The target was the head-tail connector protein from Bacillus mycoides.

Target sequence: MKDMLLQDVKSRLRITWDDEDAQLIKTIERGKAYLQNLCGTSFSFEQEDQVKQLLIERCRYEYNNALEDFEKNFRGELQRFIIDAALKERSKNETIQRNIS

Starting binder sequence: DNMTLEELKKKLDELEPIIKEVAPDNILIQALRFALYRLIDAIENGKPVSMDIAEGQYDVLKKEVEEEKKKKQ

In silico complex, binder last:
Amino acid sequence: MKDMLLQDVKSRLRITWDDEDAQLIKTIERGKAYLQNLCGTSFSFEQEDQVKQLLIERCRYEYNNALEDFEKNFRGELQRFIIDAALKERSKNETIQRNIS
Amino acid sequence: DNMTLEELKKKLDELEPIIKEVAPDNILIQALRFALYRLIDAIENGKPVSMDIAEGQYDVLKKEVEEEKKKKQ
């Protein structure tokens, strides 16, 4: 199975070697968990969208031992990401409510 | 980071009656409320969510509530 996400992360980091693949996979899984916990939902991370780009950038920050700076530098994008997910949930719930009342 | 989770929860409790008064049907404000409660729940359950993110969402929520309050005057 081709892992496009690992390849995308390696491309962003300009990594051409495979020796760190196991550690990069763990970094990716931690980033997925982080972003999913922010929104209380799961993502595939297969779409070329904001959540995938946030994952890739978080992986870059962690790889460069700069993870403590990620939230500061991406605060606006993270806030918008959280808000957009909450709006999607409210819109789904409001559609159900509208049909009842 | 200057705020504890307990302090954030108290600030949100103080904001709740204002939200009910000025923005009970405001979709954006209610989504911001929902997002903040989810972040608080994640922090309480030991998930990797920082207080800095939760505080930032509270600041956005408070700003939106104050703006809505001005529109109602």

All structures and binding outcomes here were computed, and none was measured experimentally.

The first variant introduced A31F, F34N, A35L and R38N, and was predicted to bind far more weakly than its parent, the starting design. In the parent's second helix, Ala31 had rested against target Ala86 and Leu87, Phe34 had met target Glu89, Ala35 had grazed target Ile82 and Ala86, and Arg38 had hydrogen-bonded to the backbone of target Gly40. The variant could not be placed reliably. Enlarging both alanines may have crowded the target helix, but no mutation was tested alone.

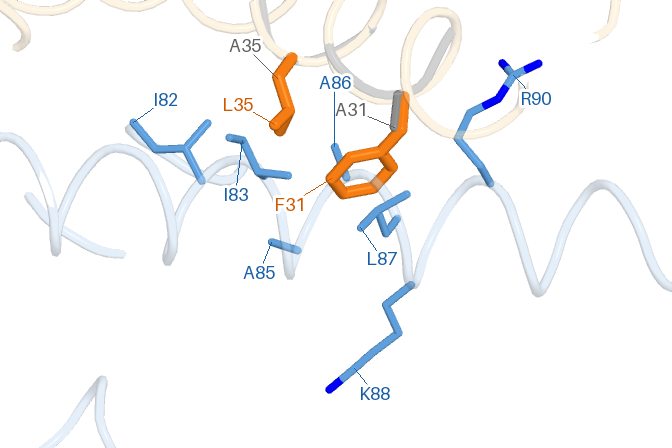
A31F and A35L overlaid on the parent's pose near target Ile82, Ala86 and Leu87, with old side chains gray, new ones orange and target residues blue. In every panel, a dashed line is a polar contact in that particular model; the text follows the consensus of the predictions, so the two can differ.

L28Q left predicted binding about the same and was not kept. At this second-helix position, leucine and glutamine alike only brushed target Ile83 and Leu87, so there was probably little hydrophobic burial to lose.

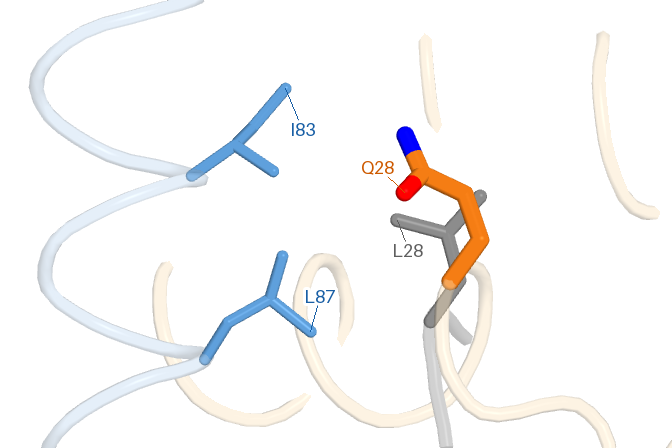
L28Q beside target Ile83 and Leu87.

Together, A31H, A42E, V49L and D52A were expected to reduce affinity sharply. The parent's Ala31 had sat against target Ala86 and Leu87, Ala42 near target Asn37, Val49 against target Asn37 and Leu38, and Asp52 by target Glu71 and Arg75. No dependable complex emerged, leaving crowding by the binder's new histidine as just one possible cause.

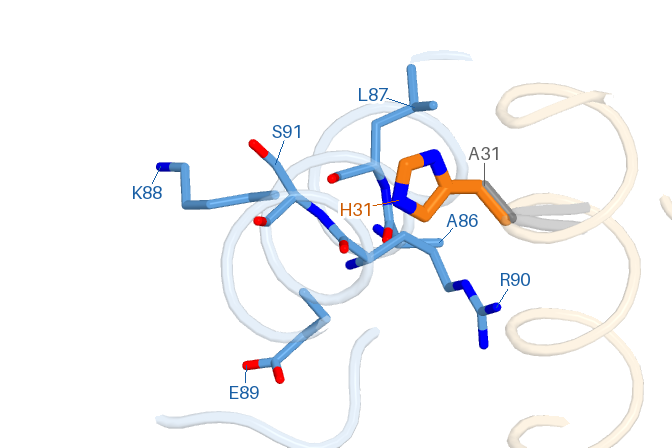
A31H overlaid on the parent's pose near target Ala86, Leu87 and Arg90.

With L39V, predicted binding was weaker. Leucine had reached from the binder's second helix to target Leu38, whereas valine only skimmed that residue and target Ile82. Binder Arg38 gained contact with target Cys39, but this apparently did not make up for the looser hydrophobic packing.

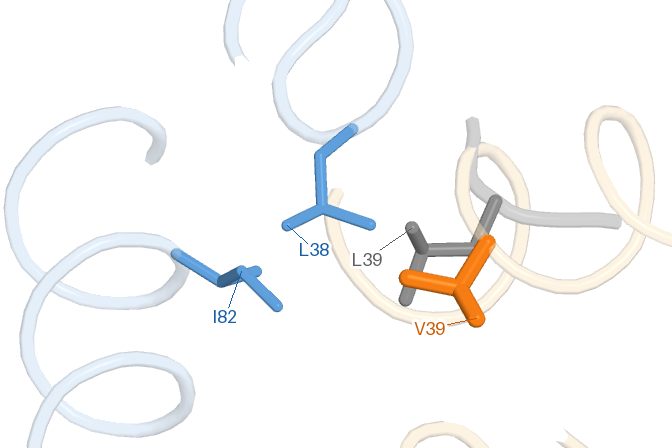
L39V with target Leu38 and Ile82.

A variant carrying Q30M, R38F, L39I and K47L underperformed in silico. Binder Met30 settled against target Arg90, Ile39 met target Leu38 and Ile82, and Leu47 preserved the contact with target Asn37. Binder Phe38 lay against target Cys39 and Gly40 but could not donate arginine's hydrogen bond to the backbone there. That loss may have outweighed the added packing, although the mutations were not separated.

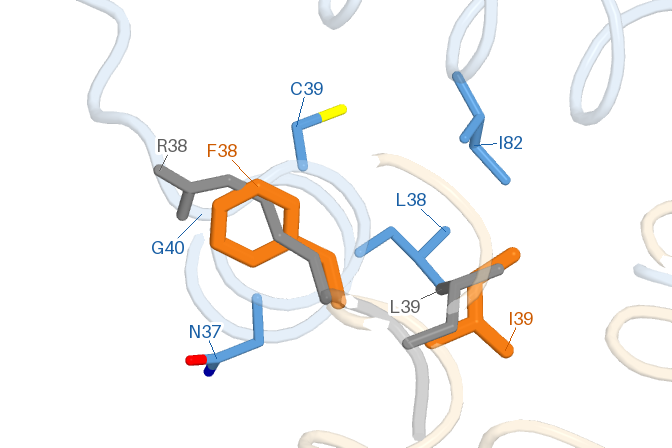
R38F and L39I near target Leu38, Cys39, Gly40 and Ile82.

F34A, A35M, L39P and D52S were jointly predicted to diminish binding greatly. They replaced binder side chains that had faced target Glu89, Ala86, Leu38 and Glu71, respectively, and no trustworthy arrangement resulted. Proline lacks the backbone hydrogen bond donor that a helix relies on, so distortion of the binder's second helix was a plausible contributor.

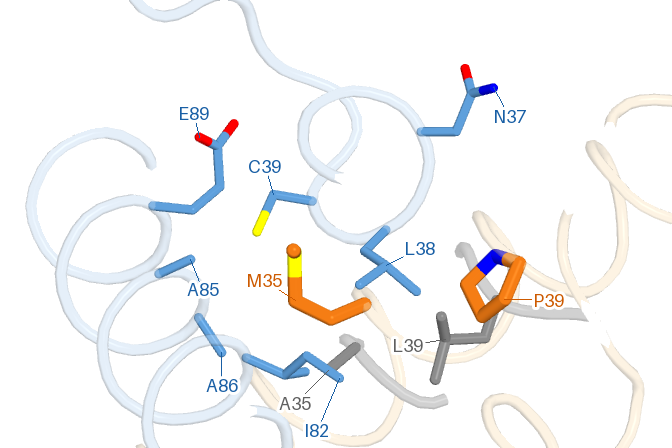
A35M and L39P near target Leu38, Ile82 and Ala86.

The V49I variant was predicted to bind more tightly and became the parent. Like valine, the isoleucine in this binder loop nestled against target Asn37 and Leu38, and its extra carbon may have filled the space better while retaining a branch next to the backbone. Elsewhere, binder Arg38 gained a salt bridge with target Glu89, which may also have helped.

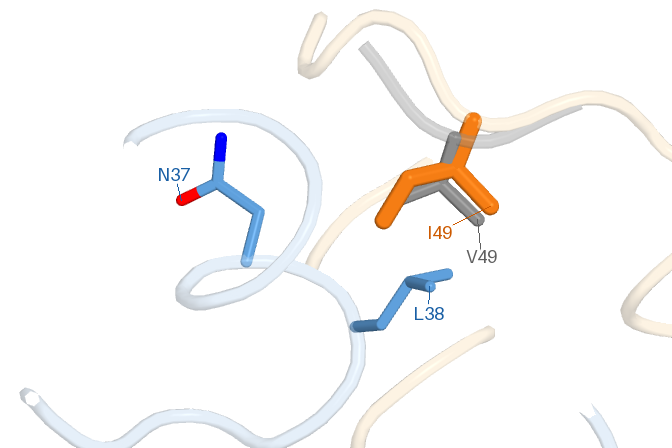
V49I beside target Asn37 and Leu38.

L39K made predicted binding far weaker. In the new parent, Leu39 had lain against target Leu38 and Ile82, but with lysine the binder found no well-defined position. Burying a charge between those nonpolar side chains would mean stripping away its water with little in return, a likely explanation.

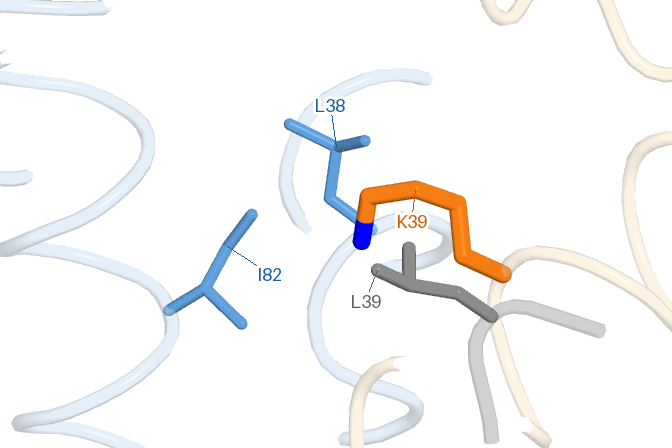
L39K with target Leu38 and Ile82.

The combination of D25E, K47E, I49L and I53L underperformed by a wide margin in silico. Binder position 25 stayed free of lasting contact, and Glu47 added a hydrogen bond to target Asn37. Binder Leu49 kept target Leu38 but exchanged Asn37 for Tyr34, while binder Leu53, in the third helix, kept target Glu71 but exchanged Leu78 for Ile82. The salt bridge from binder Arg38 to target Glu89 disappeared. Leucine and isoleucine differ only in branching, so shape may have mattered, though the contacts did not clearly explain so large a drop.

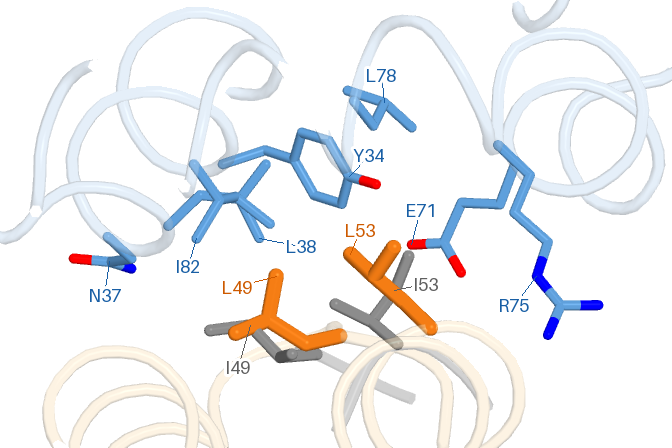
I49L and I53L among target Tyr34, Asn37, Leu38, Glu71, Leu78 and Ile82.

F34Q, A35L, P48W and I49R were expected to reduce affinity severely. The first three sites had made only glancing contacts, whereas binder Ile49 had been seated against target Asn37 and Leu38. With no credible model of the complex, either a charge at that seat or added bulk at the other sites could have been responsible.

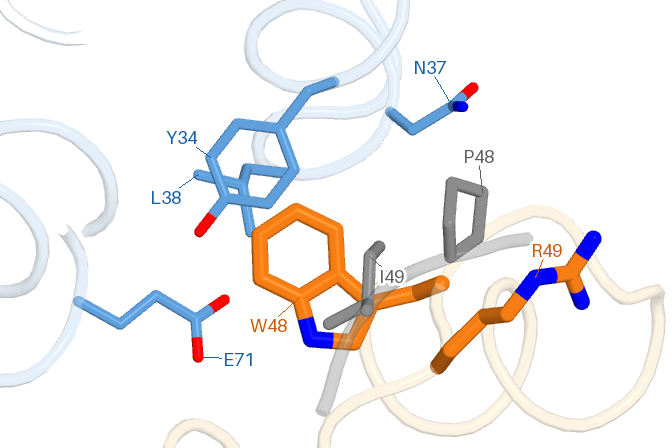
P48W and I49R overlaid on the parent's pose near target Tyr34, Asn37, Leu38 and Glu71.

With I49Y alone, the design was predicted to bind much more weakly. Isoleucine's fit against target Asn37 and Leu38 gave way to an uncertain binding mode. The site apparently accepted the small step up from valine to isoleucine, but not a large, rigid ring with a polar tip.

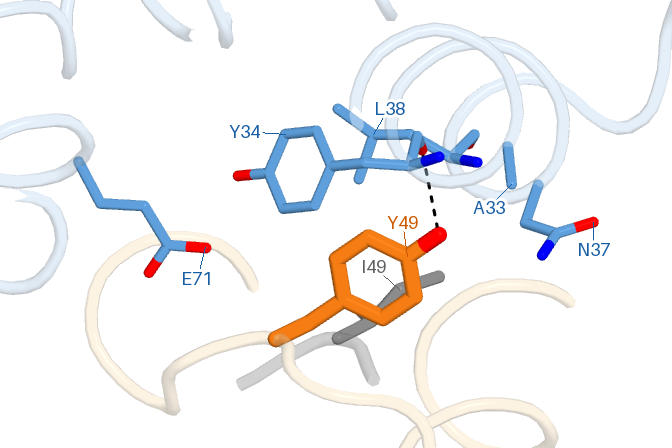
I49Y near target Tyr34, Asn37 and Leu38.

D25Y made no appreciable difference to predicted affinity, and the parent was retained. Neither aspartate nor tyrosine in this binder loop engaged the target consistently, which probably explained the tolerance for so different a side chain.

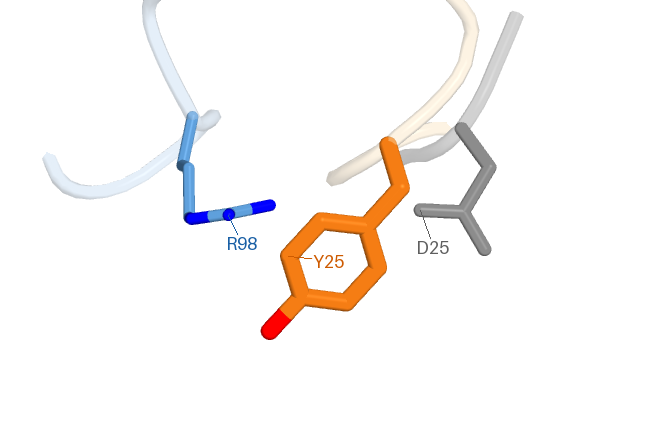
D25Y shown with target Arg98.

Predicted binding was far weaker with L28Y, A31N, F34G and D52W. Binder Tyr28 still met target Leu87, but Asn31, while hydrogen-bonding to the backbone of target Ala86, gave up alanine's contacts with target Leu87 and Arg90. Binder Gly34 no longer reached target Glu89. Binder Trp52 lay against target Lys72 and Arg75, keeping a backbone hydrogen bond to the latter but losing the salt bridge. The binder also shifted, and its Arg38 lost the bridge to target Glu89, so the cost could not be assigned to one site.

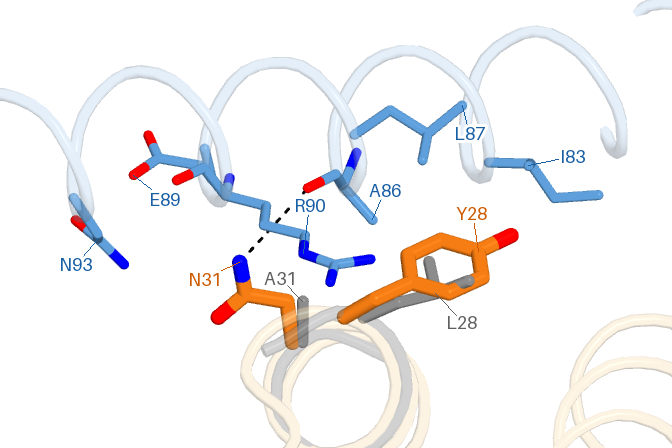
A31N and L28Y near target Ala86, Leu87 and Arg90, with the parent overlaid on the variant's pose.

A31M, L32R, F34H and P48Y were predicted to diminish binding. Binder Met31 and Arg32 kept their predecessors' partners, His34 lost a faint contact with target Glu89, and Tyr48 only grazed target Tyr34 and Glu71. The binder moved, bringing its Ile27 onto target Arg90 and its Ile49 onto target Tyr34, but parting its Leu28, Arg38 and Gln57 from target Leu87, Glu89 and Ile82, respectively. The larger side chains may have forced a poorer overall fit.

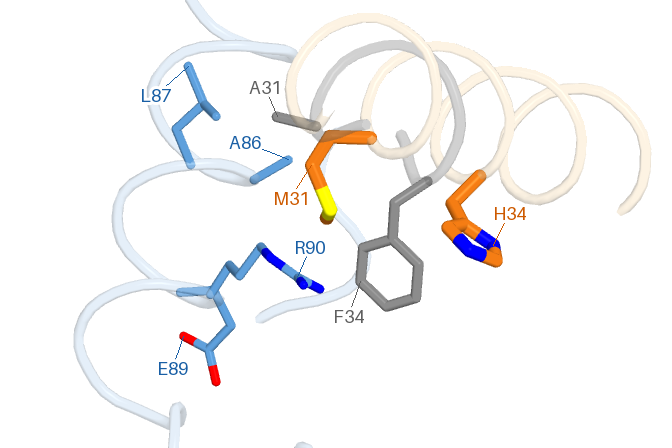
A31M and F34H near target Ala86, Leu87, Glu89 and Arg90.

S50G was expected to enhance affinity and was carried forward alongside V49I. Serine in this binder loop had hydrogen-bonded to target Glu71, and glycine held the same partner through its backbone. Next door, binder Ile49 gained contact with target Tyr34. Glycine can adopt backbone angles that other residues disfavor, which may have let the loop settle more closely.

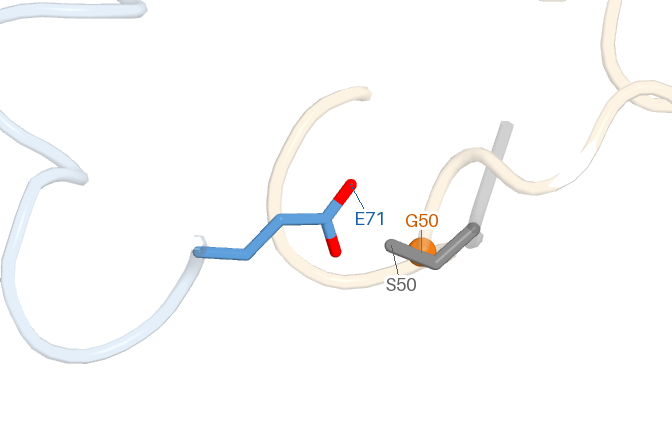
S50G beside target Glu71.

A variant with L28F, A31V, L39M and G56H fell far short of this parent in silico. The parent's Leu28 and Ala31 had both met target Leu87, Leu39 had covered target Leu38 and Ile82, and the Gly56 backbone had hydrogen-bonded to target Gln79. No reliable placement was found. Added bulk where alanine and glycine had allowed a close approach was one possible cause.

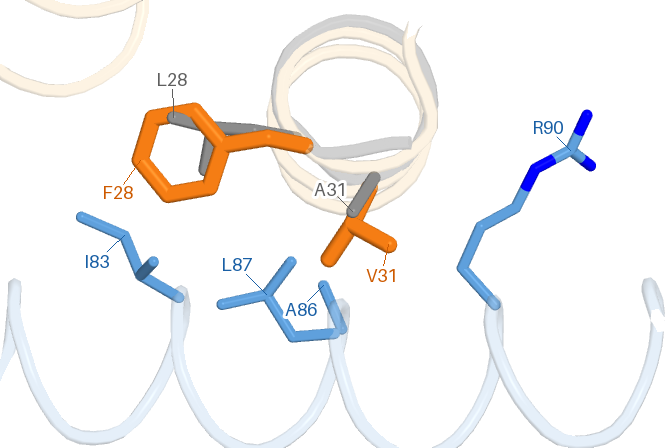
A31V and L28F overlaid on the parent's pose near target Ile83, Ala86 and Leu87.

L12R, M51V, D52A and Q57I were predicted to boost binding, and all were kept. Binder positions 12 and 51 had no persistent target contact before or after. In the third helix, Gln57 had touched target Ile82 and hydrogen-bonded to the backbone of target Gln79, whereas isoleucine spread across target Gln79, Ile82 and Ile83. Binder Ala52 gave up the salt bridge with target Arg75, Gly56 lost its hydrogen bond to target Gln79, and Arg38 gained contact with target Cys39. Broader hydrophobic packing may have outweighed the polar losses, but no variant isolated Q57I.

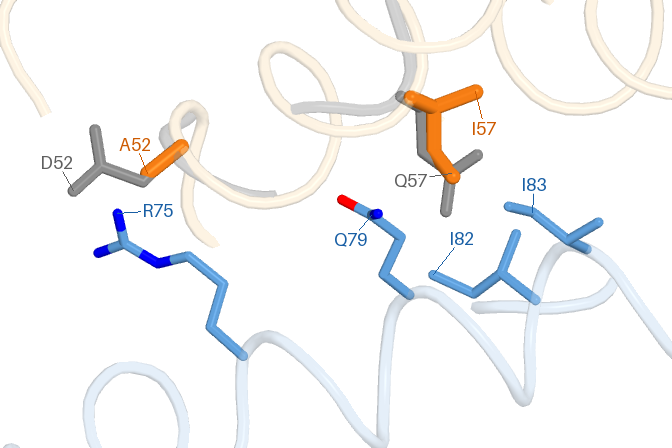
Q57I and D52A near target Arg75, Gln79, Ile82 and Ile83.

This last variant was the best overall. It carried L12R, V49I, S50G, M51V, D52A and Q57I, had a confidently modelled interface, and was predicted to bind far more tightly than the starting design.

Final binder sequence: DNMTLEELKKKRDELEPIIKEVAPDNILIQALRFALYRLIDAIENGKPIGVAIAEGIYDVLKKEVEEEKKKKQ

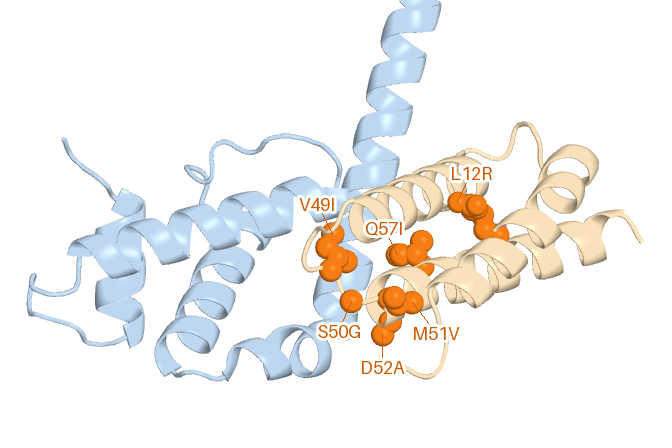
The whole final complex, with the target pale blue, the binder pale orange and side chains that differed from the start as orange spheres.

Overall, the predictions favored well-fitted aliphatic side chains over the target's Leu38, Leu78, Ile82 and Ile83. Single mutations gave the clearest support to leucine at binder position 39, isoleucine at 49 against target Tyr34, Asn37 and Leu38, and glycine at 50, whose backbone bonded to target Glu71. Binder Leu32, Ile53, Ile57 and Val60 extended the nonpolar face, though their individual worth was untested. Around it, binder Arg38 lay against target Cys39 and Gly40, Lys47 met target Asn37, and Asp1 formed a salt bridge with target Arg75.

The predictions disfavored a shorter or charged side chain at binder position 39 and a bulky aromatic one at 49. They also leaned toward keeping binder Ala31, Ala35 and Gly56 small where they faced the target helix, since every variant that enlarged one of them underperformed, although always in the company of other mutations.